Engineer: The nanobody covers a patch of loops, strand and helix on its target, a MaoC-like domain-containing protein from Hyphomicrobiales.

The target sequence is: MSGAQTDLPVWVFDDFSPGQPLGNFAITLDDAHLDNWTAIYGERKSNESVPAGMLVAAMMEAYLNAAQPRPPGNIHASQKLVFGRSVKAGDKLEAQVSCLSKERRKERGWVTFGVVLSVEGQDVLNGEIRTIWAR

The starting nanobody is: QVQLVESGGGLVQAGGSLRLSCAASGYTFSNNVMGWFRQAPGKEREGVAAMRLGFGRALYADSVKGRFTISRDKGKNTVYLQMDSLKPEDTATYYCAALVFISLLKQELQWGQGTQVTVSS

The predicted pose of the binder on its target:
Amino acid sequence: MSGAQTDLPVWVFDDFSPGQPLGNFAITLDDAHLDNWTAIYGERKSNESVPAGMLVAAMMEAYLNAAQPRPPGNIHASQKLVFGRSVKAGDKLEAQVSCLSKERRKERGWVTFGVVLSVEGQDVLNGEIRTIWAR
Amino acid sequence: QVQLVESGGGLVQAGGSLRLSCAASGYTFSNNVMGWFRQAPGKEREGVAAMRLGFGRALYADSVKGRFTISRDKGKNTVYLQMDSLKPEDTATYYCAALVFISLLKQELQWGQGTQVTVSS
Repeated sequence: MSGAQTDLPVWVFDDFSPGQPLGNFAITLDDAHLDNWTAIYGERKSNESVPAGMLVAAMMEAYLNAAQPRPPGNIHASQKLVFGRSVKAGDKLEAQVSCLSKERRKERGWVTFGVVLSVEGQDVLNGEIRTIWAR
Repeated sequence: QVQLVESGGGLVQAGGSLRLSCAASGYTFSNNVMGWFRQAPGKEREGVAAMRLGFGRALYADSVKGRFTISRDKGKNTVYLQMDSLKPEDTATYYCAALVFISLLKQELQWGQGTQVTVSS
């Protein structure tokens, strides 16, 4: 009864260390991804770079795949985004996720994650995701 | 569909060692988490160890830290649980489990039939 279907150990606040790498992920945004985006949002300039919203979605995918398994109840408190070079369809994105910092404040466990998206070693998006970790 | 088959259980004296194996067949992603949980008679299920396939970070229950080690065979869908310094309290049925990500927000836990570990004093 207790512990239901989450009976594997999960990442807790104490498992994080500032500076710690949490995962590397390869992501390709091909024409099919772009066609899906256009079908939903209806805006795409011909021969242009990948929309910023798709880059943010890729950042979130990398972040959500890092530090697993996760406890339920984590809170996404805020984010900061700095965009770099543009990306074209077919470019190979690499996402690097790390723990940037953690701080226990008023009995809340704050963890800040960094996600760097790059193409050929050049920054595409630097994201910081500030969270309250549930355990 | 992932199928999980545990092996390596048995009877061992306190202080001894066992190595459990879990072969996963069917379908796997490098993003999957695999691990072990156990259940003794009359007790609740307890998570023991977990690791992310493809990235290697391992998590352990406090009750087994320093004694148990989870590992993976490179290039194969097999995880191991090395159990050292076994105690009678480690007696349980051990289940291999996989947390399979169907999508970013949807995941399923799957597990095998279990293998018995008995630690005599």

Numbering runs sequentially along each chain, without an antibody scheme. How do the two meet?

Analyst: The binder's CDR2 lies along target Pro9 to Trp11 and Leu22 to Phe25, while CDR3 reaches target Leu8, Glu61, Gln68 and Pro69. Every structure and outcome here is a model's prediction of the interface, and none is a laboratory measurement.

Engineer: The opening round changes binder Gly35 to Phe and Leu59 to Trp. Gly35, in CDR1, grazes target Leu8, and Leu59, in CDR2, rests on target Pro9, Val10 and Trp11. What happens?

Analyst: It ranks far worse, so the start remains the working design. No reliable binding pose emerges. Both edits add bulk, and either could crowd the interface.

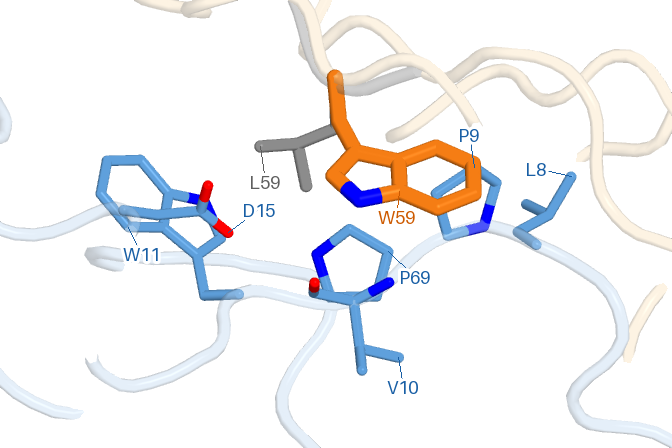
Binder Leu59 to Trp, overlaid on the earlier pose near target Pro9, Val10 and Trp11, with the old side chain gray, the new one orange and target residues blue. Only one of the repeated predictions is pictured each time, with dashes for its possible hydrogen bonds; only those that persist from model to model count as bonds in the text.

Engineer: What about Phe29 to Asn in CDR1 with Gly54 to Gln in CDR2? Neither old residue has a lasting target contact.

Analyst: The pair ranks better and becomes the working design. Asn29 stays out of contact, but Gln54 lies against target Asn24 and hydrogen-bonds to its backbone. An amide suits exposed backbone, making Gln54 the likelier contributor, though the edits are not separated.

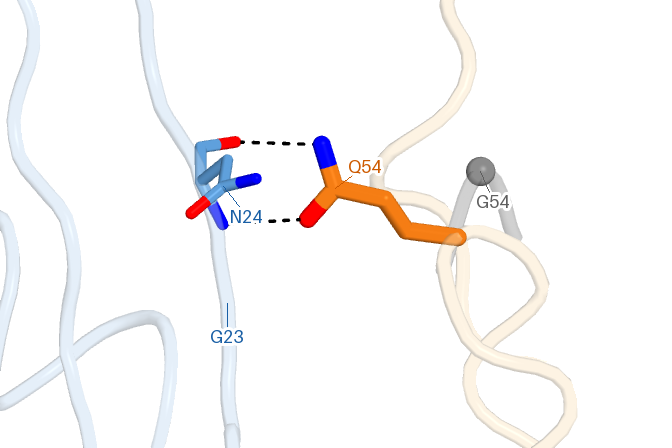
Binder Gly54 to Gln beside target Gly23 and Asn24.

Engineer: Next come Gln54 to Lys and Phe55 to Leu. Gln54 holds target Asn24, and Phe55 covers target Pro21, Leu22 and Gly23.

Analyst: That ranks far worse, and both are dropped. Lys54 finds no stable partner, while Leu55 keeps target Leu22 and Gly23 but misses Pro21. Losing the amide's hydrogen bond plausibly hurts, and the thinner packing may add to it.

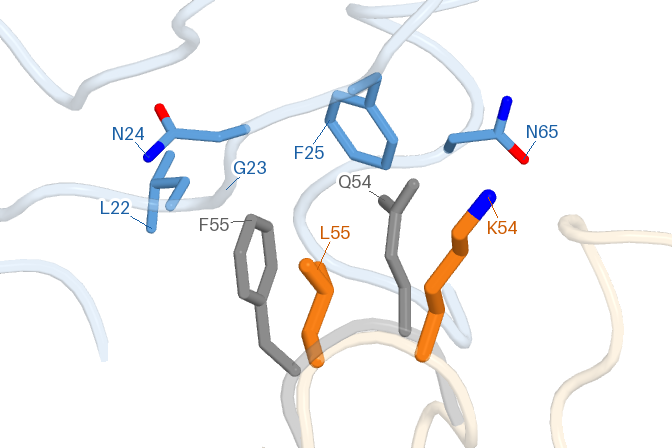
Binder Gln54 to Lys and Phe55 to Leu near target Leu22, Gly23 and Asn24, with the old binder overlaid on the new pose.

Engineer: Suppose Phe55 to Gly is paired with Leu99 to Ile. Phe55 has that same patch, and Leu99, in CDR3, only brushes target Gln68.

Analyst: The result ranks worse and is set aside. Ile99 reaches target Leu8 and Pro69, but Gly55 loses its patch, and binder Arg52 loses its hydrogen bonds to target Asn65. Removing a side chain from beside target Leu22 may cost more than isoleucine adds.

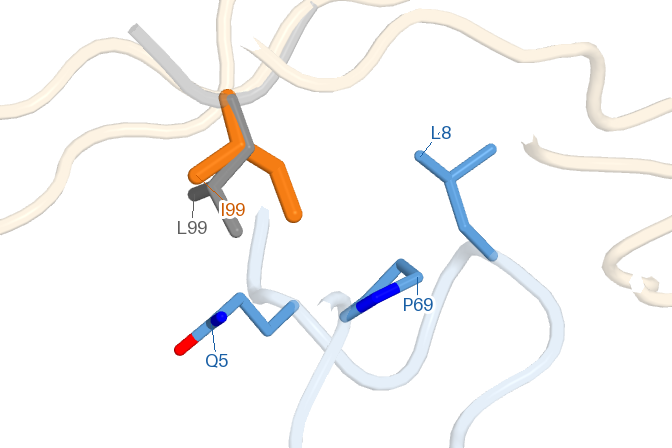
Binder Leu99 to Ile near target Leu8 and Pro69, with the old binder overlaid on the new pose.

Engineer: And Phe55 to Tyr with Leu105 to Met? Phe55 spans target Pro21 to Gly23, while Leu105, in CDR3, leans on the target helix at Glu61 and Leu64.

Analyst: This ranks worse, so neither stays. Tyr55 keeps the patch and adds a hydrogen bond to target Asn24's backbone. Met105, however, hardly reaches target Leu64, and binder Leu104 loses contacts too. Flexible methionine may support this loop less well than leucine.

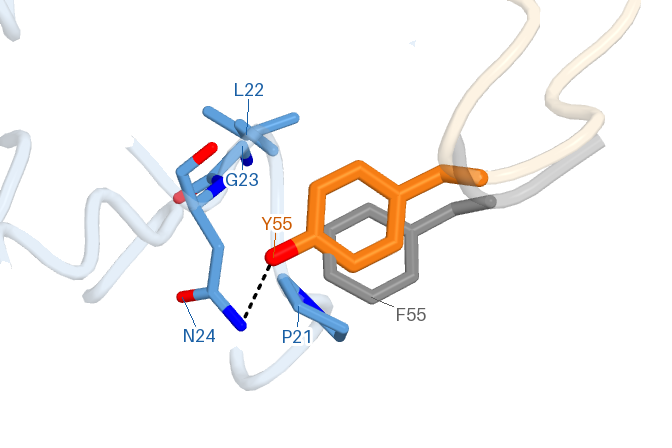
Binder Phe55 to Tyr beside target Pro21, Leu22, Gly23 and Asn24.

Engineer: Now Leu59 to Phe accompanies Leu105 to Met. Leu59 touches target Pro9 to Trp11 and Asp15, and Leu105 sits on the helix.

Analyst: It ranks far worse, yields no dependable pose and is discarded. Both aromatic replacements at binder position 59 have ended this way, which suggests a tight space, although each came with another edit.

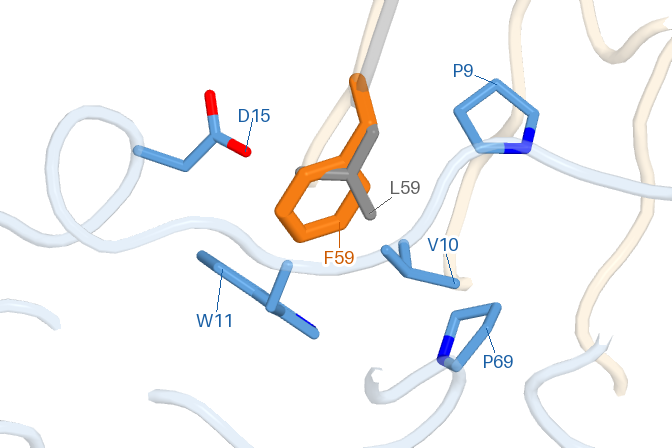
Binder Leu59 to Phe, overlaid on the earlier pose near target Pro9, Val10, Trp11 and Asp15.

Engineer: How do Arg52 to Ile and Leu59 to Ile fare? Arg52, in CDR2, hydrogen-bonds to target Asn65 and touches Ala66, while Leu59 lies along target Pro9 to Trp11.

Analyst: They rank far worse and are left behind. The binder shifts, putting Ile52 on target Pro9 and Trp11 and Ile59 on target Leu8 and Pro9. Binder Gln54 loses its bond to target Asn24. Isoleucine branches close to the backbone, so it may fit poorly at either position.

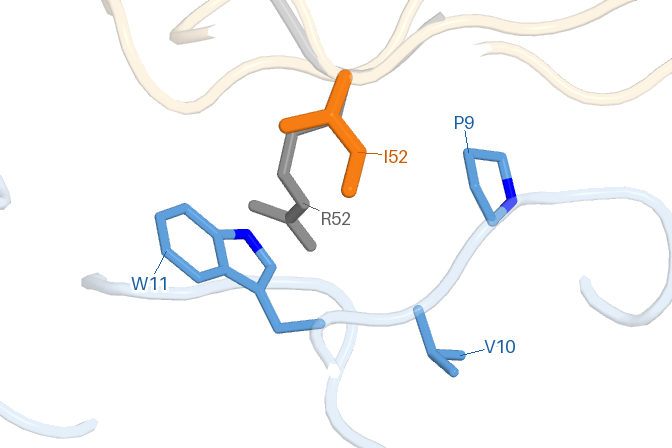
Binder Arg52 to Ile near target Pro9, Val10 and Trp11, with the old binder overlaid on the new pose.

Engineer: Take Phe55 to Ile and Arg57 to Tyr, both in CDR2. Phe55 covers target Pro21 to Gly23, and Arg57 lies against target Trp11.

Analyst: Together they rank better, giving a new working design. Ile55 contacts target Trp11 and Leu22. Tyr57 packs against target Trp11 and Asp15 and hydrogen-bonds to both the backbone and side chain of Asp15. Tyrosine seems well suited, offering a ring for the tryptophan and a hydroxyl for the aspartate, but Ile55 may share the credit.

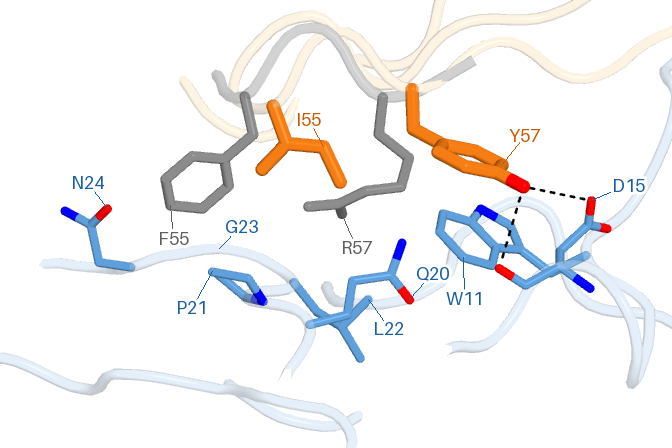
Binder Phe55 to Ile and Arg57 to Tyr around target Trp11, Asp15 and Leu22.

Engineer: What of Arg52 to Gly with Leu109 to Ser? Arg52 now only skims target Leu22, Phe25, Asn65 and Gln68. Leu109, in CDR3, meets target Asp7 and Leu8.

Analyst: The ranking is about the same, and the working design stands. Neither new residue holds a contact. Binder Tyr57 trades its bonds to target Asp15 for one to target Gln68's backbone, and binder Ile55 gains target Pro21 and Gly23. That rearrangement may offset the losses.

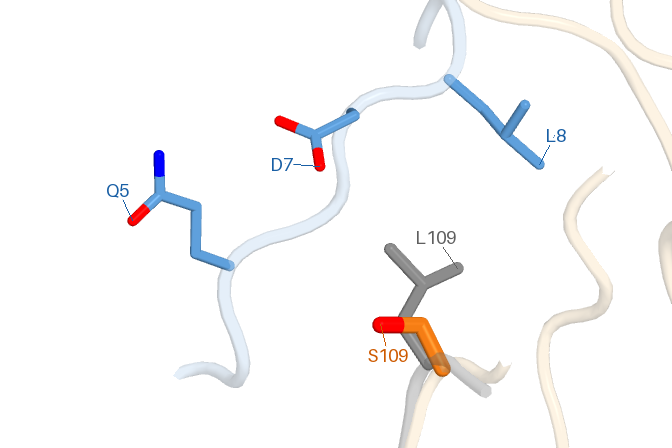
Binder Leu109 to Ser near target Gln5, Asp7 and Leu8.

Engineer: Another round has Arg52 to Leu and Phe101 to Glu. Arg52 is loosely engaged, and Phe101, in CDR3, rests on target Asn65 and Gln68.

Analyst: It ranks about level and is not adopted. Leu52 finds target Trp11, while Glu101 sits near the like charge of target Glu61. Added packing and repulsion may cancel, or neither position may matter much here.

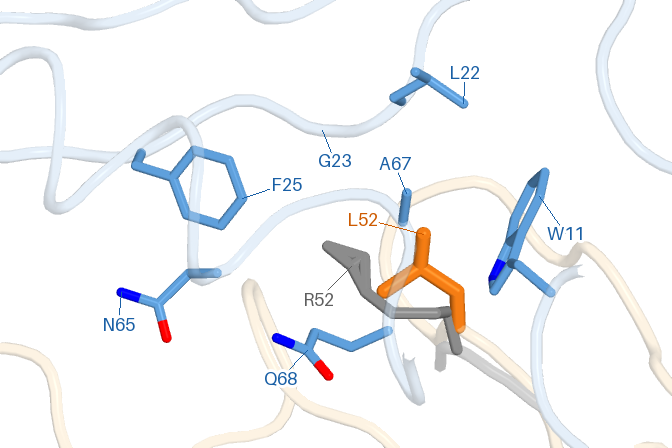
Binder Arg52 to Leu near target Trp11, Leu22 and Asn65.

Engineer: Then Tyr57 to Leu and Leu99 to Tyr? Tyr57 engages target Trp11 and Asp15, while Leu99 just reaches target Gln68 and Pro69.

Analyst: This variant ranks worse and goes no further. Tyr99 settles on target Pro69. Leu57 keeps target Trp11, but its side chain cannot hydrogen-bond to Asp15, and binder Ile55 slips off the tryptophan. Those losses probably outweigh the gain.

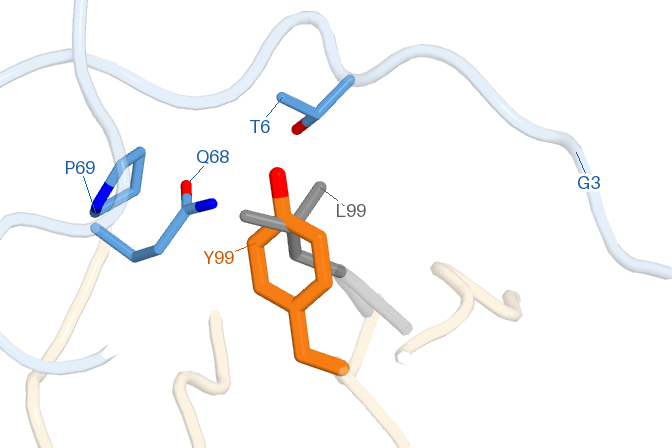
Binder Leu99 to Tyr near target Gln68 and Pro69.

Engineer: Consider Gly35 to Leu and Arg52 to Lys. Gly35 grazes target Leu8, and Arg52 makes only glancing contacts.

Analyst: The pair ranks worse and is not kept. Lys52 touches target Trp11 and bonds to the backbone of target Ala66 and Gln68. Leu35 gains little, and binder Arg45 loses its salt bridge to target Asp7. As with phenylalanine earlier, extra bulk at position 35 may be the problem.

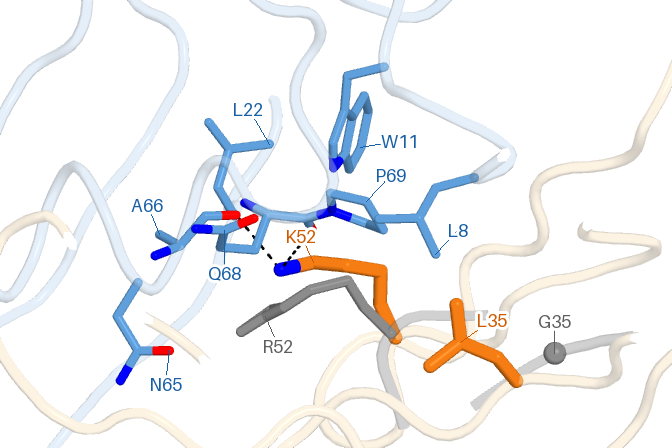
Binder Gly35 to Leu and Arg52 to Lys near target Leu8, Trp11, Ala66 and Gln68.

Engineer: What follows from Tyr57 to Ser with Phe101 to Tyr? Tyr57 holds target Trp11 and Asp15, and Phe101 contacts target Asn65 and Gln68.

Analyst: It ranks worse, leaving the working design unchanged. Tyr101 lies on target Glu61 and Asn65. Ser57 still touches target Trp11 but loses Asp15, and binder Ile55 again leaves the tryptophan. Serine's hydroxyl presumably lacks tyrosine's reach.

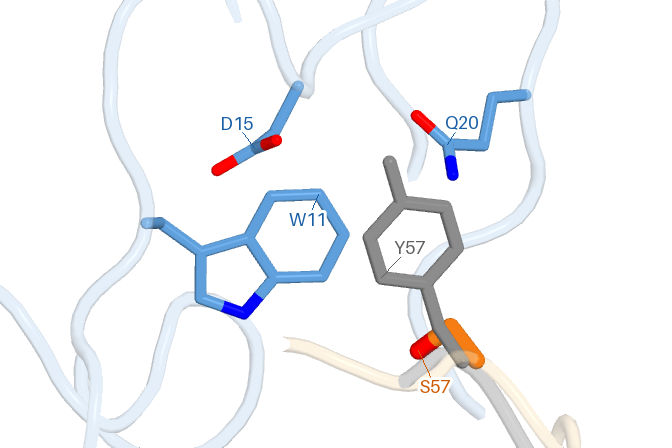
Binder Tyr57 to Ser beside target Trp11 and Asp15.

Engineer: Here Phe101 to Tyr comes with Leu109 to Tyr. Phe101 rests on target Asn65 and Gln68, and Leu109 on target Asp7 and Leu8.

Analyst: This one ranks better and takes over as the working design. Tyr101 has no persistent contact. Tyr109 packs against target Thr6 and Leu8, hydrogen-bonds to target Gln68 and pairs backbone to backbone with target Gly3. It probably helps by linking the target's N-terminal segment to the Gln68 loop, though it is never tested alone.

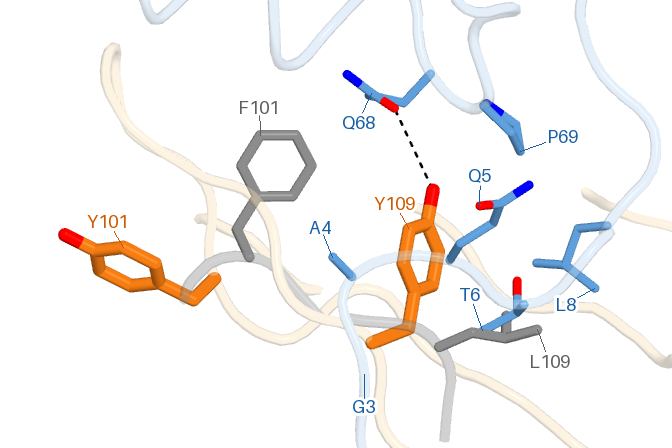
Binder Phe101 to Tyr and Leu109 to Tyr, with target Gly3, Thr6, Leu8 and Gln68.

Engineer: How about Val33 to Trp and Tyr57 to Arg? Val33, in CDR1, sits against target Gln68 and Pro69, and Tyr57 against target Trp11 and Asp15.

Analyst: They rank far worse, with no credible pose, and are rejected. Arginine occupied position 57 in earlier designs that held a pose, so the bulky Trp33 is the stronger suspect.

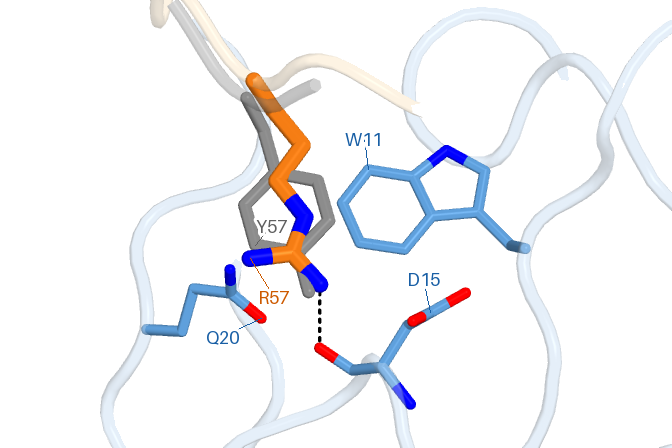
Binder Tyr57 to Arg, near target Trp11, Asp15 and Gln20.

Engineer: In CDR3, what about Ile102 to Val and Gln107 to Trp? Ile102 contacts target Leu64, Asn65 and Gln68, and Gln107 hydrogen-bonds to that glutamine.

Analyst: The ranking hardly moves, so the working design stays. Val102 loses contact, while Trp107 takes over the same three target residues and bonds to Asn65. The backbone bonds from binder Tyr109 and Trp111 to target Gly3 and Met1 disappear. It looks like an even trade.

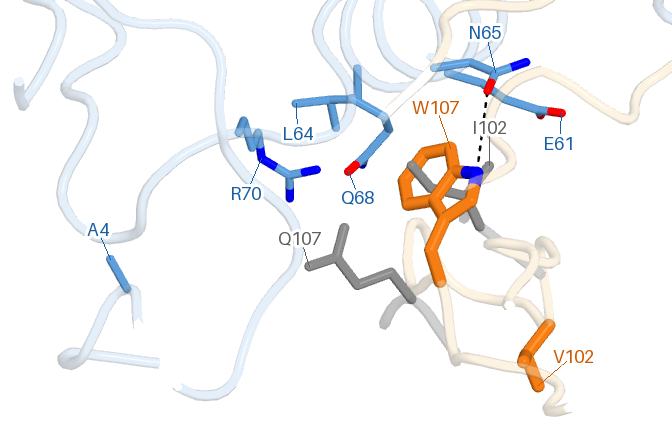
Binder Ile102 to Val and Gln107 to Trp near target Leu64, Asn65 and Gln68.

Engineer: And Asn32 to Tyr with Gln107 to Trp? Asn32, in CDR1, brushes target Phe25 and Asn65, while Gln107 bonds to target Gln68.

Analyst: It ranks about the same and is not carried forward. The pose shifts, and Tyr32 finds no partner. Trp107 covers target Leu64 and Gln68 and bonds to Asn65, while binder Ile102 loses those first two. The tryptophan appears to replace existing packing more than add to it.

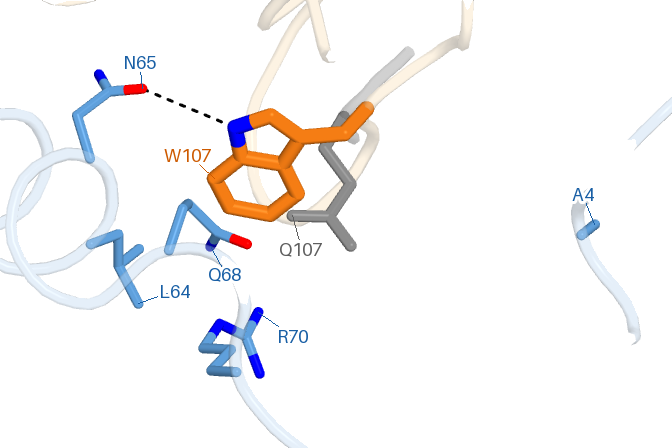
Binder Gln107 to Trp near target Leu64, Asn65 and Gln68.

Engineer: Which design comes out best overall?

Analyst: The one carrying Phe29 to Asn, Gly54 to Gln, Phe55 to Ile, Arg57 to Tyr, Phe101 to Tyr and Leu109 to Tyr. It ranks far better than the start, and its interface is predicted with confidence.

Its sequence is: QVQLVESGGGLVQAGGSLRLSCAASGYTNSNNVMGWFRQAPGKEREGVAAMRLQIGYALYADSVKGRFTISRDKGKNTVYLQMDSLKPEDTATYYCAALVYISLLKQEYQWGQGTQVTVSS

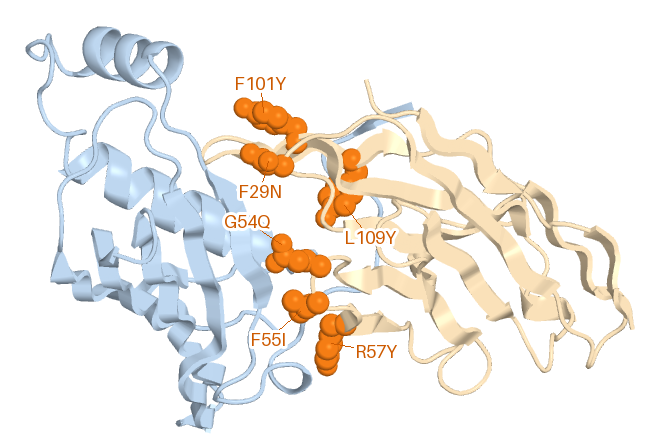
The whole final complex, with the target pale blue, the binder pale orange and the side chains that differ from the start as orange spheres.

Engineer: So what does this target want from a binder?

Analyst: In CDR2, the predictions favor an amide at 54 for target Asn24's backbone, a hydrophobic side chain such as isoleucine at 55 for target Trp11 and Leu22, tyrosine at 57 for target Trp11 and Asp15, and leucine at 59 along target Pro9 to Trp11. In CDR3, they favor tyrosine at 109, bridging target Leu8 and Gln68, with binder Ile102 and Leu104 on the helix and framework Trp111 against the target's N-terminus. Binder positions 52, 101 and 107 appear more tolerant.

Since the edits came in pairs, each preference is an inference. The predictions argue against bulk at binder positions 33 and 35, aromatic rings or isoleucine at 59, methionine at 105, and giving up either the amide at 54 or the tyrosine at 57.